# Reading a Helical, Lysine-Edged Surface: A Minibinder Case Study

The surface at issue is a greasy groove on two target helices, edged with lysines. It belongs to a copper amine oxidase-like N-terminal domain-containing protein, and an 83-residue minibinder covers it. Every structure and outcome here is computed, with binding judged from predicted complexes and never measured.

Target sequence: MKKWMYAVGAFVLGVVVASSSDAVAAQVKSMTGQKVTGEYTVIVNGEKLSDKGAIISGRTNAPVRAVSESLGADLKVDNNAKVVEISTSDKEALLKEKEKLEGIIDSLQGKRDETQTKFENSKIPGTDRYEAEETWKAALSSLDNFIKLRADQLAEVNNALKAFDK

Starting binder sequence: MEEFYPVEGYFKAGGEEIEPFSIEVPERLLDKVEKLKKKYEAKAREAREAGDEEKATDVEVDYFLEVVEIVAEDEAEERRRRE

On the target, Ile104, Leu108, Trp136, Ala139, Leu143 and Phe146 supply the nonpolar ground, while Lys111 and Lys118 supply positive charge. The binder lays its second helix (roughly residues 53 to 79) along this ground. Its two N-terminal strands reach Phe146, Leu149 and the target's own N-terminal stretch. Each candidate below is compared with the incumbent, the best design so far.

## 1. F11L, E54S, R80K

The grip of the F11L, E54S, R80K variant on the target is predicted to be no tighter or looser than before, so the incumbent stays. Binder residue 11, on the first strand, rests against target Phe146 as Phe and still does as Leu. At the start of helix 2, Glu54 covers target Gly103 and Ile104, whereas Ser54 only grazes Ile104. Residue 80 lightly touches target Glu131 either way. Two of the three swaps are conservative in character, which may be why little changes.

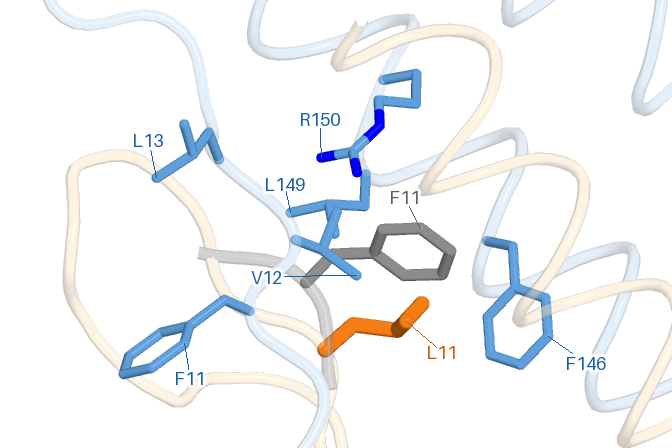
F11L beside target Phe11, Phe146, Leu149 and Arg150, with the old side chain gray, the new one orange and the target's residues blue. Throughout, dashed lines are the polar contacts of just the one model drawn; the text goes by what most predictions agree on, which may be fewer bonds.

## 2. L65H

Engagement of the target by the L65H variant is predicted to wane severely, and the incumbent stays. Leu65 sits mid-helix 2, against target Leu143 and the side chain of target Lys111. With His there, the model no longer settles on a dependable placement, so no new contacts can be read. A likely reason is that a polar ring replaces a purely nonpolar side chain in a greasy spot.

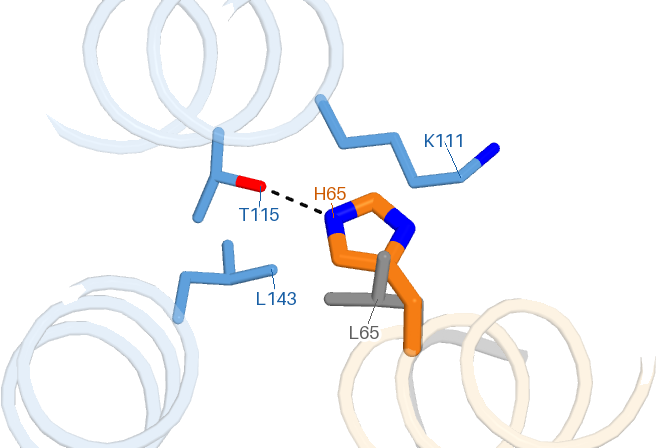
L65H beside target Lys111, Thr115 and Leu143.

## 3. E8Q, E24T, D58N

Introduced into the incumbent, E8Q, E24T and D58N together are predicted to produce no net change in binding, and the design is not carried forward. Glu8, on strand 1, touches target Val8; Gln8 does not. Residue 24, on strand 2, has no steady partner before or after. On helix 2, Asp58 hydrogen-bonds to target Ser107, and Asn58 keeps that bond while also resting on target Lys111. The pose shifts and several strand 1 contacts vanish, yet the prediction holds level, perhaps because Asn, though uncharged, can still hydrogen-bond.

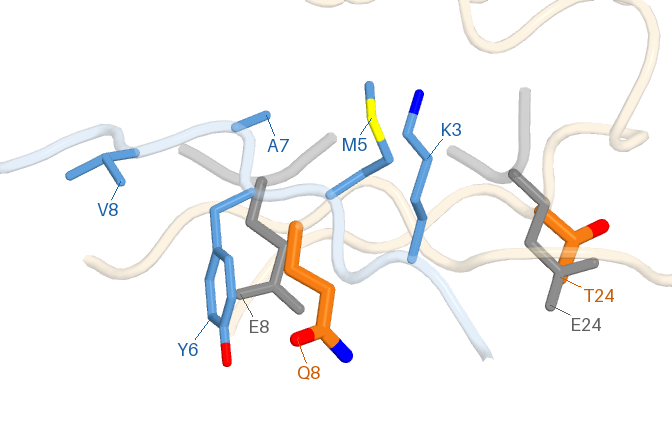
E8Q and E24T near target Lys3, Met5, Tyr6, Ala7 and Val8.

## 4. E3M

The E3M variant's grip on the target is predicted to be no tighter or looser than before; the incumbent stays. Residue 3 lies in the loop ahead of strand 1 and finds no steady target partner as Glu or as Met. Binder Tyr5 does lose its contact with target Trp4. A side chain that meets nothing would be expected to matter little, whatever its polarity.

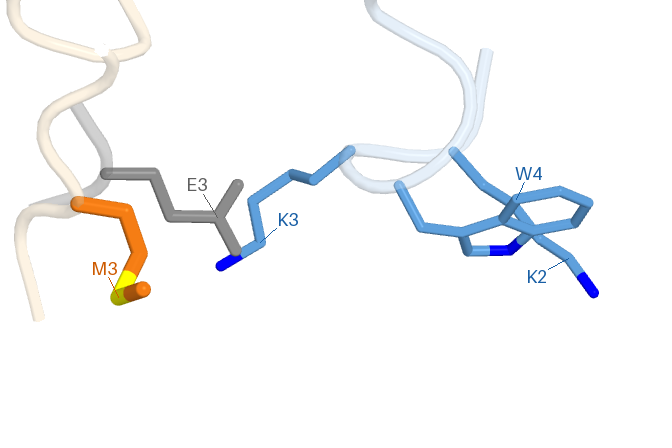
E3M near target Lys2, Lys3 and Trp4.

## 5. V68N

Engagement of the target by the V68N variant is predicted to intensify, and this design becomes the incumbent. Val68, on helix 2, lies against target Trp136 and Ala139; Asn68 keeps only Ala139. The pose shifts, bringing binder Val61 onto target Phe146 and binder Ala72 onto target Thr135, while contacts from strand 1 to the target's N-terminal stretch fall away. Residue 68 itself touches less, so its own contacts do not explain the gain; the shifted pose may.

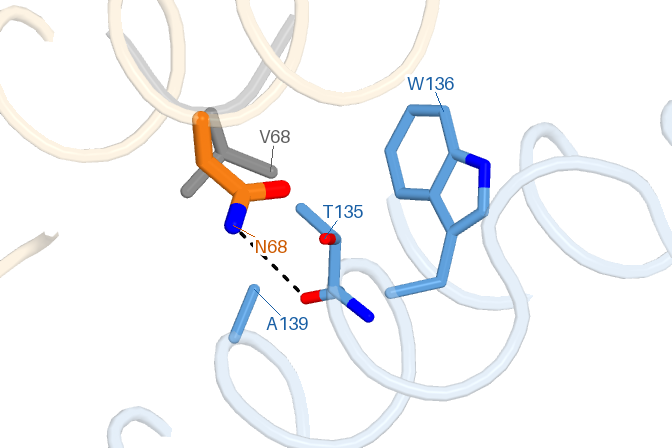
V68N beside target Thr135, Trp136 and Ala139.

## 6. E19A, E69L, A72Q

Introduced into the incumbent, E19A, E69L and A72Q together are predicted to produce a severe loss in binding, and the design is set aside. Before the swaps, strand 2 Glu19 rests on target Phe146 and Leu149, helix 2 Glu69 forms a salt bridge with target Lys118 and lies against Trp136, and small Ala72 fits against Thr135 and Trp136. Afterwards no placement is dependable. Leu69 cannot pair with a lysine, which may contribute, but the trio does not reveal which swap does the harm.

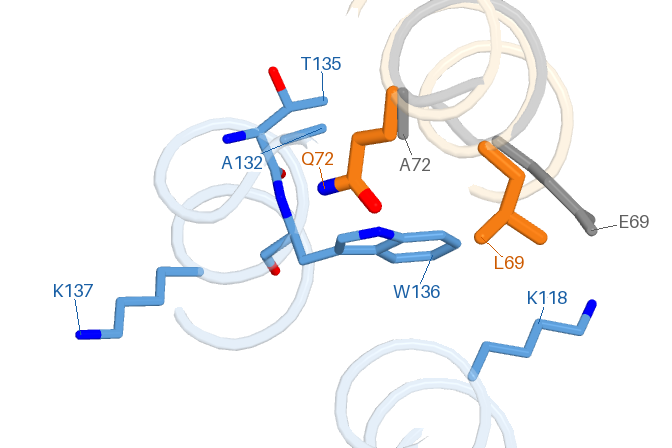
A72Q and E69L beside target Lys118, Ala132, Thr135 and Trp136, with the variant laid onto the earlier design's pose.

## 7. F11H

The F11H variant's grip on the target is predicted to be looser than before, so the incumbent stays. In the incumbent, strand 1 Phe11 covers target Phe146, Leu149 and Arg150. His11 holds no steady target contact, the pose shifts, and binder Glu19 leaves Leu149. His is aromatic too, but more polar, which probably suits this nonpolar patch less well.

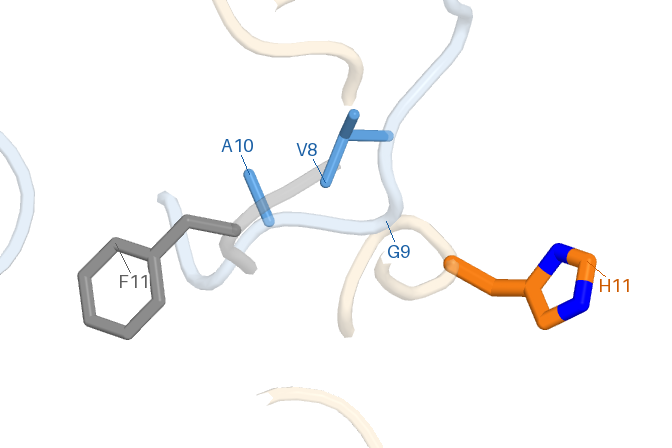
F11H near target Val8, Gly9 and Ala10, with the old binder laid onto the new pose.

## 8. E54I

Engagement of the target by the E54I variant is predicted to wane, and the incumbent stays. Glu54 touches target Lys100 and Ile104 and forms a salt bridge with Arg150. Ile54 keeps the first two contacts but, being uncharged, cannot keep the third. Neighbouring Glu53 and Thr57 gain contacts with Lys100 and Ile104, apparently without making up the difference. Losing the charge pair is one possible cause.

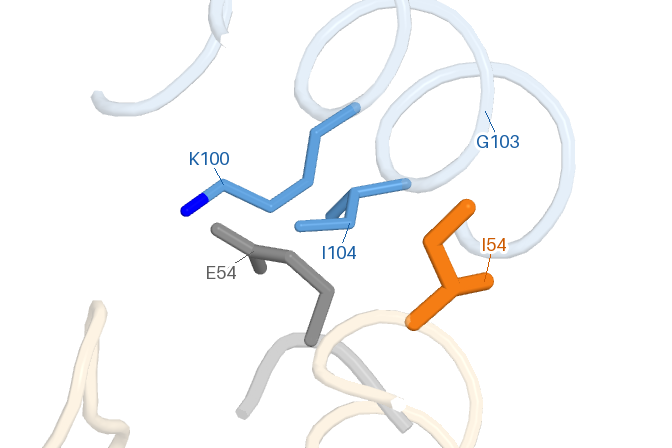
E54I beside target Lys100, Gly103 and Ile104, with the old binder laid onto the new pose.

## 9. E19A, E54K, E75Q

Introduced into the incumbent, E19A, E54K and E75Q together are predicted to produce a gain in binding, and this design becomes the incumbent. Ala19 now only brushes target Asn145, Phe146 and Leu149. Lys54 gives up the salt bridge with Arg150 but covers Gly103 and Ile104. Gln75, late in helix 2, stays on Ala132 without its former hydrogen bond to Thr135. Binder Thr57 now hydrogen-bonds to Arg150. Lys54 also lacks the old charge pair, so that loss alone cannot settle what suits position 54. The credit belongs to the trio, undivided.

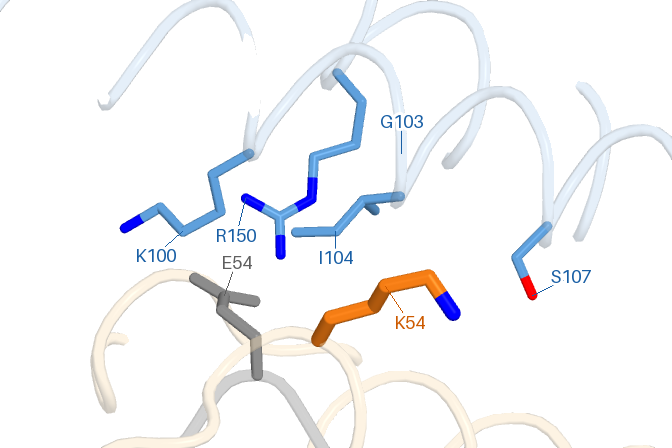
E54K beside target Lys100, Gly103, Ile104, Ser107 and Arg150.

## 10. K12I, T57N, A72V

The grip of the K12I, T57N, A72V variant on the target is predicted to be looser than before; the incumbent stays. Strand 1 Lys12 offers a backbone hydrogen bond to target Arg150, which is gone with Ile12. On helix 2, Asn57 keeps Thr57's hydrogen bond to Arg150 but trades Phe146 for Ile104, while Val72 touches more than Ala72 did, adding Ala132 and Thr135 to Trp136. The pose shifts, and binder Phe11 leaves Ser142. The bulkier Val may strain a close fit, though the swaps cannot be separated.

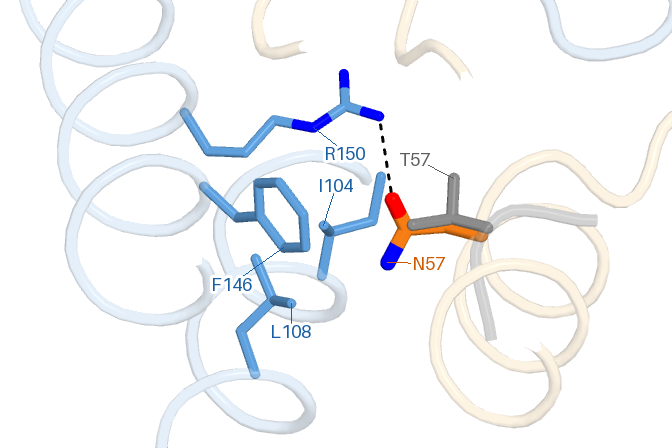
T57N beside target Ile104, Leu108, Phe146 and Arg150.

## 11. E60F

Engagement of the target by the E60F variant is predicted to wane, and the incumbent stays. Glu60, on helix 2, has no steady partner. Phe60 gathers three, target Phe11, Leu13 and Phe146, but the pose shifts: Lys12's backbone bond to Arg150 disappears, as do Phe11's contact with Ser142 and Ile18's with Phe146. The large aromatic ring possibly gains its contacts at the expense of the strands.

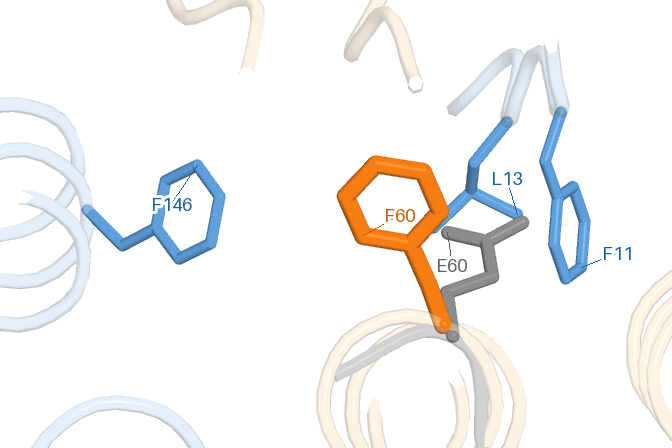
E60F beside target Phe11, Leu13 and Phe146, with the old binder laid onto the new pose.

## 12. N68M

Introduced into the incumbent, N68M is predicted to produce a loss in binding, so Asn68 stays. Asn68 touches target Thr135 and Ala139; Met68 keeps both and adds Ala138. The pose shifts, and binder Phe11 loses Ser142. More contact at the position does not help here, perhaps because Met is longer and lacks Asn's polar group.

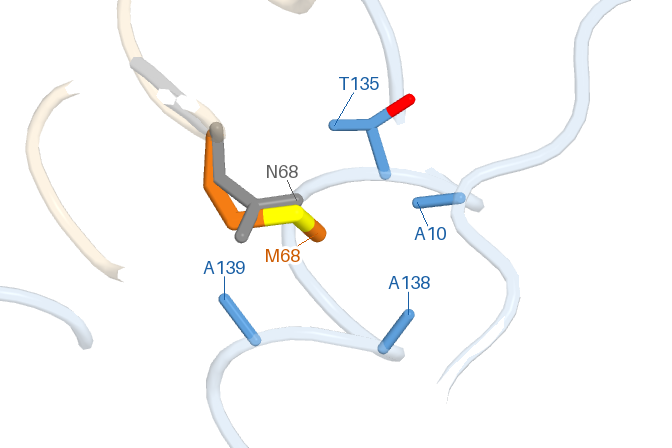
N68M beside target Ala10, Thr135, Ala138 and Ala139, with the old binder laid onto the new pose.

## 13. E34D

The E34D variant's grip on the target is predicted to be no tighter or looser than before; the incumbent stays. Residue 34, on helix 1, has no steady target contact in either form. Binder Gln75 picks up a hydrogen bond to Thr135, without visible benefit. The swap keeps the negative charge and lies away from the interface, which fits the flat result.

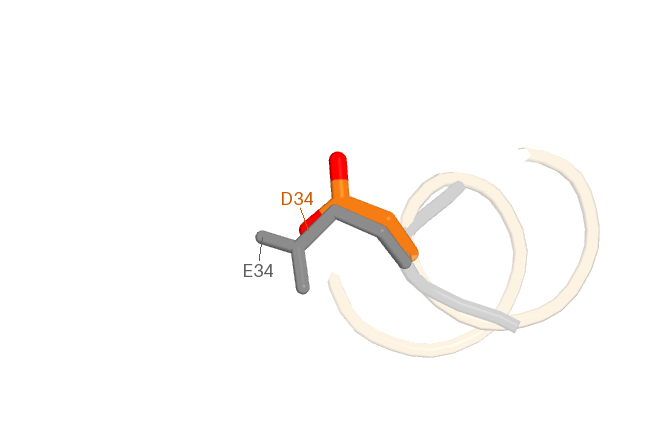
E34D on helix 1, with no target residue close enough to be drawn.

## 14. K12I

Engagement of the target by the K12I variant is predicted to wane, and the incumbent stays. Made alone, this swap leaves residue 12's backbone hydrogen bond to target Arg150 in place, so losing that bond cannot be the cause. Binder Phe11 leaves Ser142 and Asn68 leaves Thr135, while Ala19 and Gln75 gain contacts. The contacts offer no clear explanation.

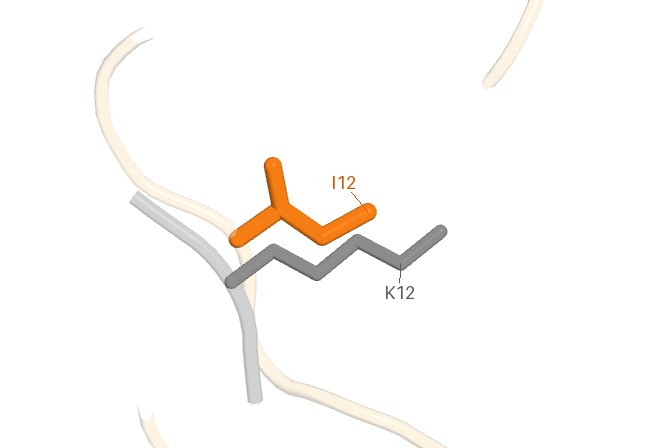
K12I on strand 1, with no target residue close enough to be drawn.

## 15. Y10A, A13V, N68V

Introduced into the incumbent, Y10A, A13V and N68V together are predicted to produce a loss in binding, and the incumbent stays. Residue 10, on strand 1, has no steady partner before or after. Val13 rests more firmly on target Arg150 than Ala13 did. Val68 trades Thr135 for Trp136 and keeps Ala139. Elsewhere, binder Phe11, Leu65 and Glu69 each lose a contact. Restoring a nonpolar side chain at 68 may contribute, but the trio leaves that open.

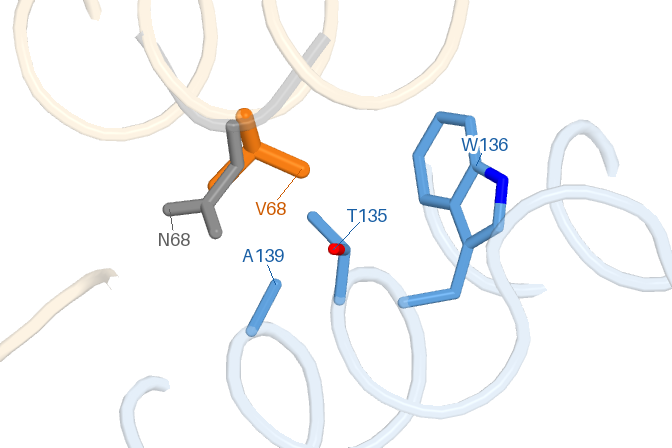
N68V beside target Thr135, Trp136 and Ala139.

## The resulting design

The best design overall is the incumbent from candidate 9, which carries E19A, E54K, V68N and E75Q. Its binding is predicted to be far better than the starting design's.

Final binder sequence: MEEFYPVEGYFKAGGEEIAPFSIEVPERLLDKVEKLKKKYEAKAREAREAGDEKKATDVEVDYFLEVNEIVAEDQAEERRRRE

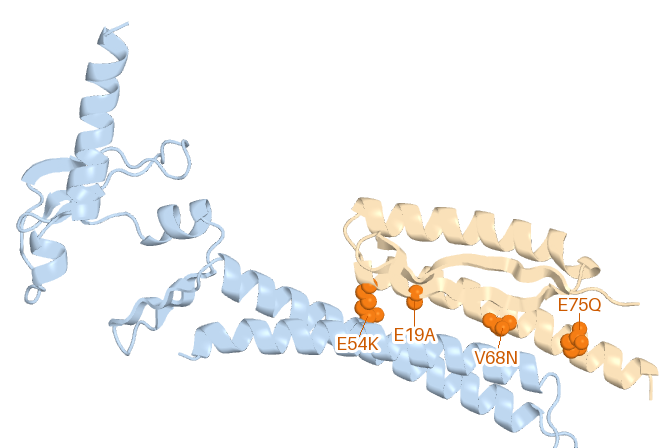
The whole final complex, target pale blue and binder pale orange, with the side chains that differ from the start as orange spheres.

## What this target wants from a binder

The predictions favor a helix that sets nonpolar side chains into the groove and acidic ones against its lysines. Leu65 carries the center, against Leu143 and Lys111, and His is strongly disfavored there. Val61 and Phe64 extend the same nonpolar face. Position 11 wants a nonpolar side chain for Phe146: Phe serves, Leu is tolerated in company, and His is disfavored.

Asp62 and Glu69 pair with Lys111 and Lys118. Keeping both acids is prudent, though Glu69 was replaced only within a group. Position 68 favors Asn over Val, and over Met despite Met's wider contact. Ala72 is best left small, a tentative lesson, since both larger replacements arrived with other swaps.

At position 54, Ile is disfavored, while Lys belongs to a favorable trio whose credit cannot be divided. E19A appears in both a poor trio and a good one, so it is not ruinous in itself. Lys12 is worth keeping, for reasons the contacts do not show.

Above all, the predictions advise against adding bulk merely to touch more of the target. Phe60 and Met68 both gain contacts, and both are predicted to weaken binding.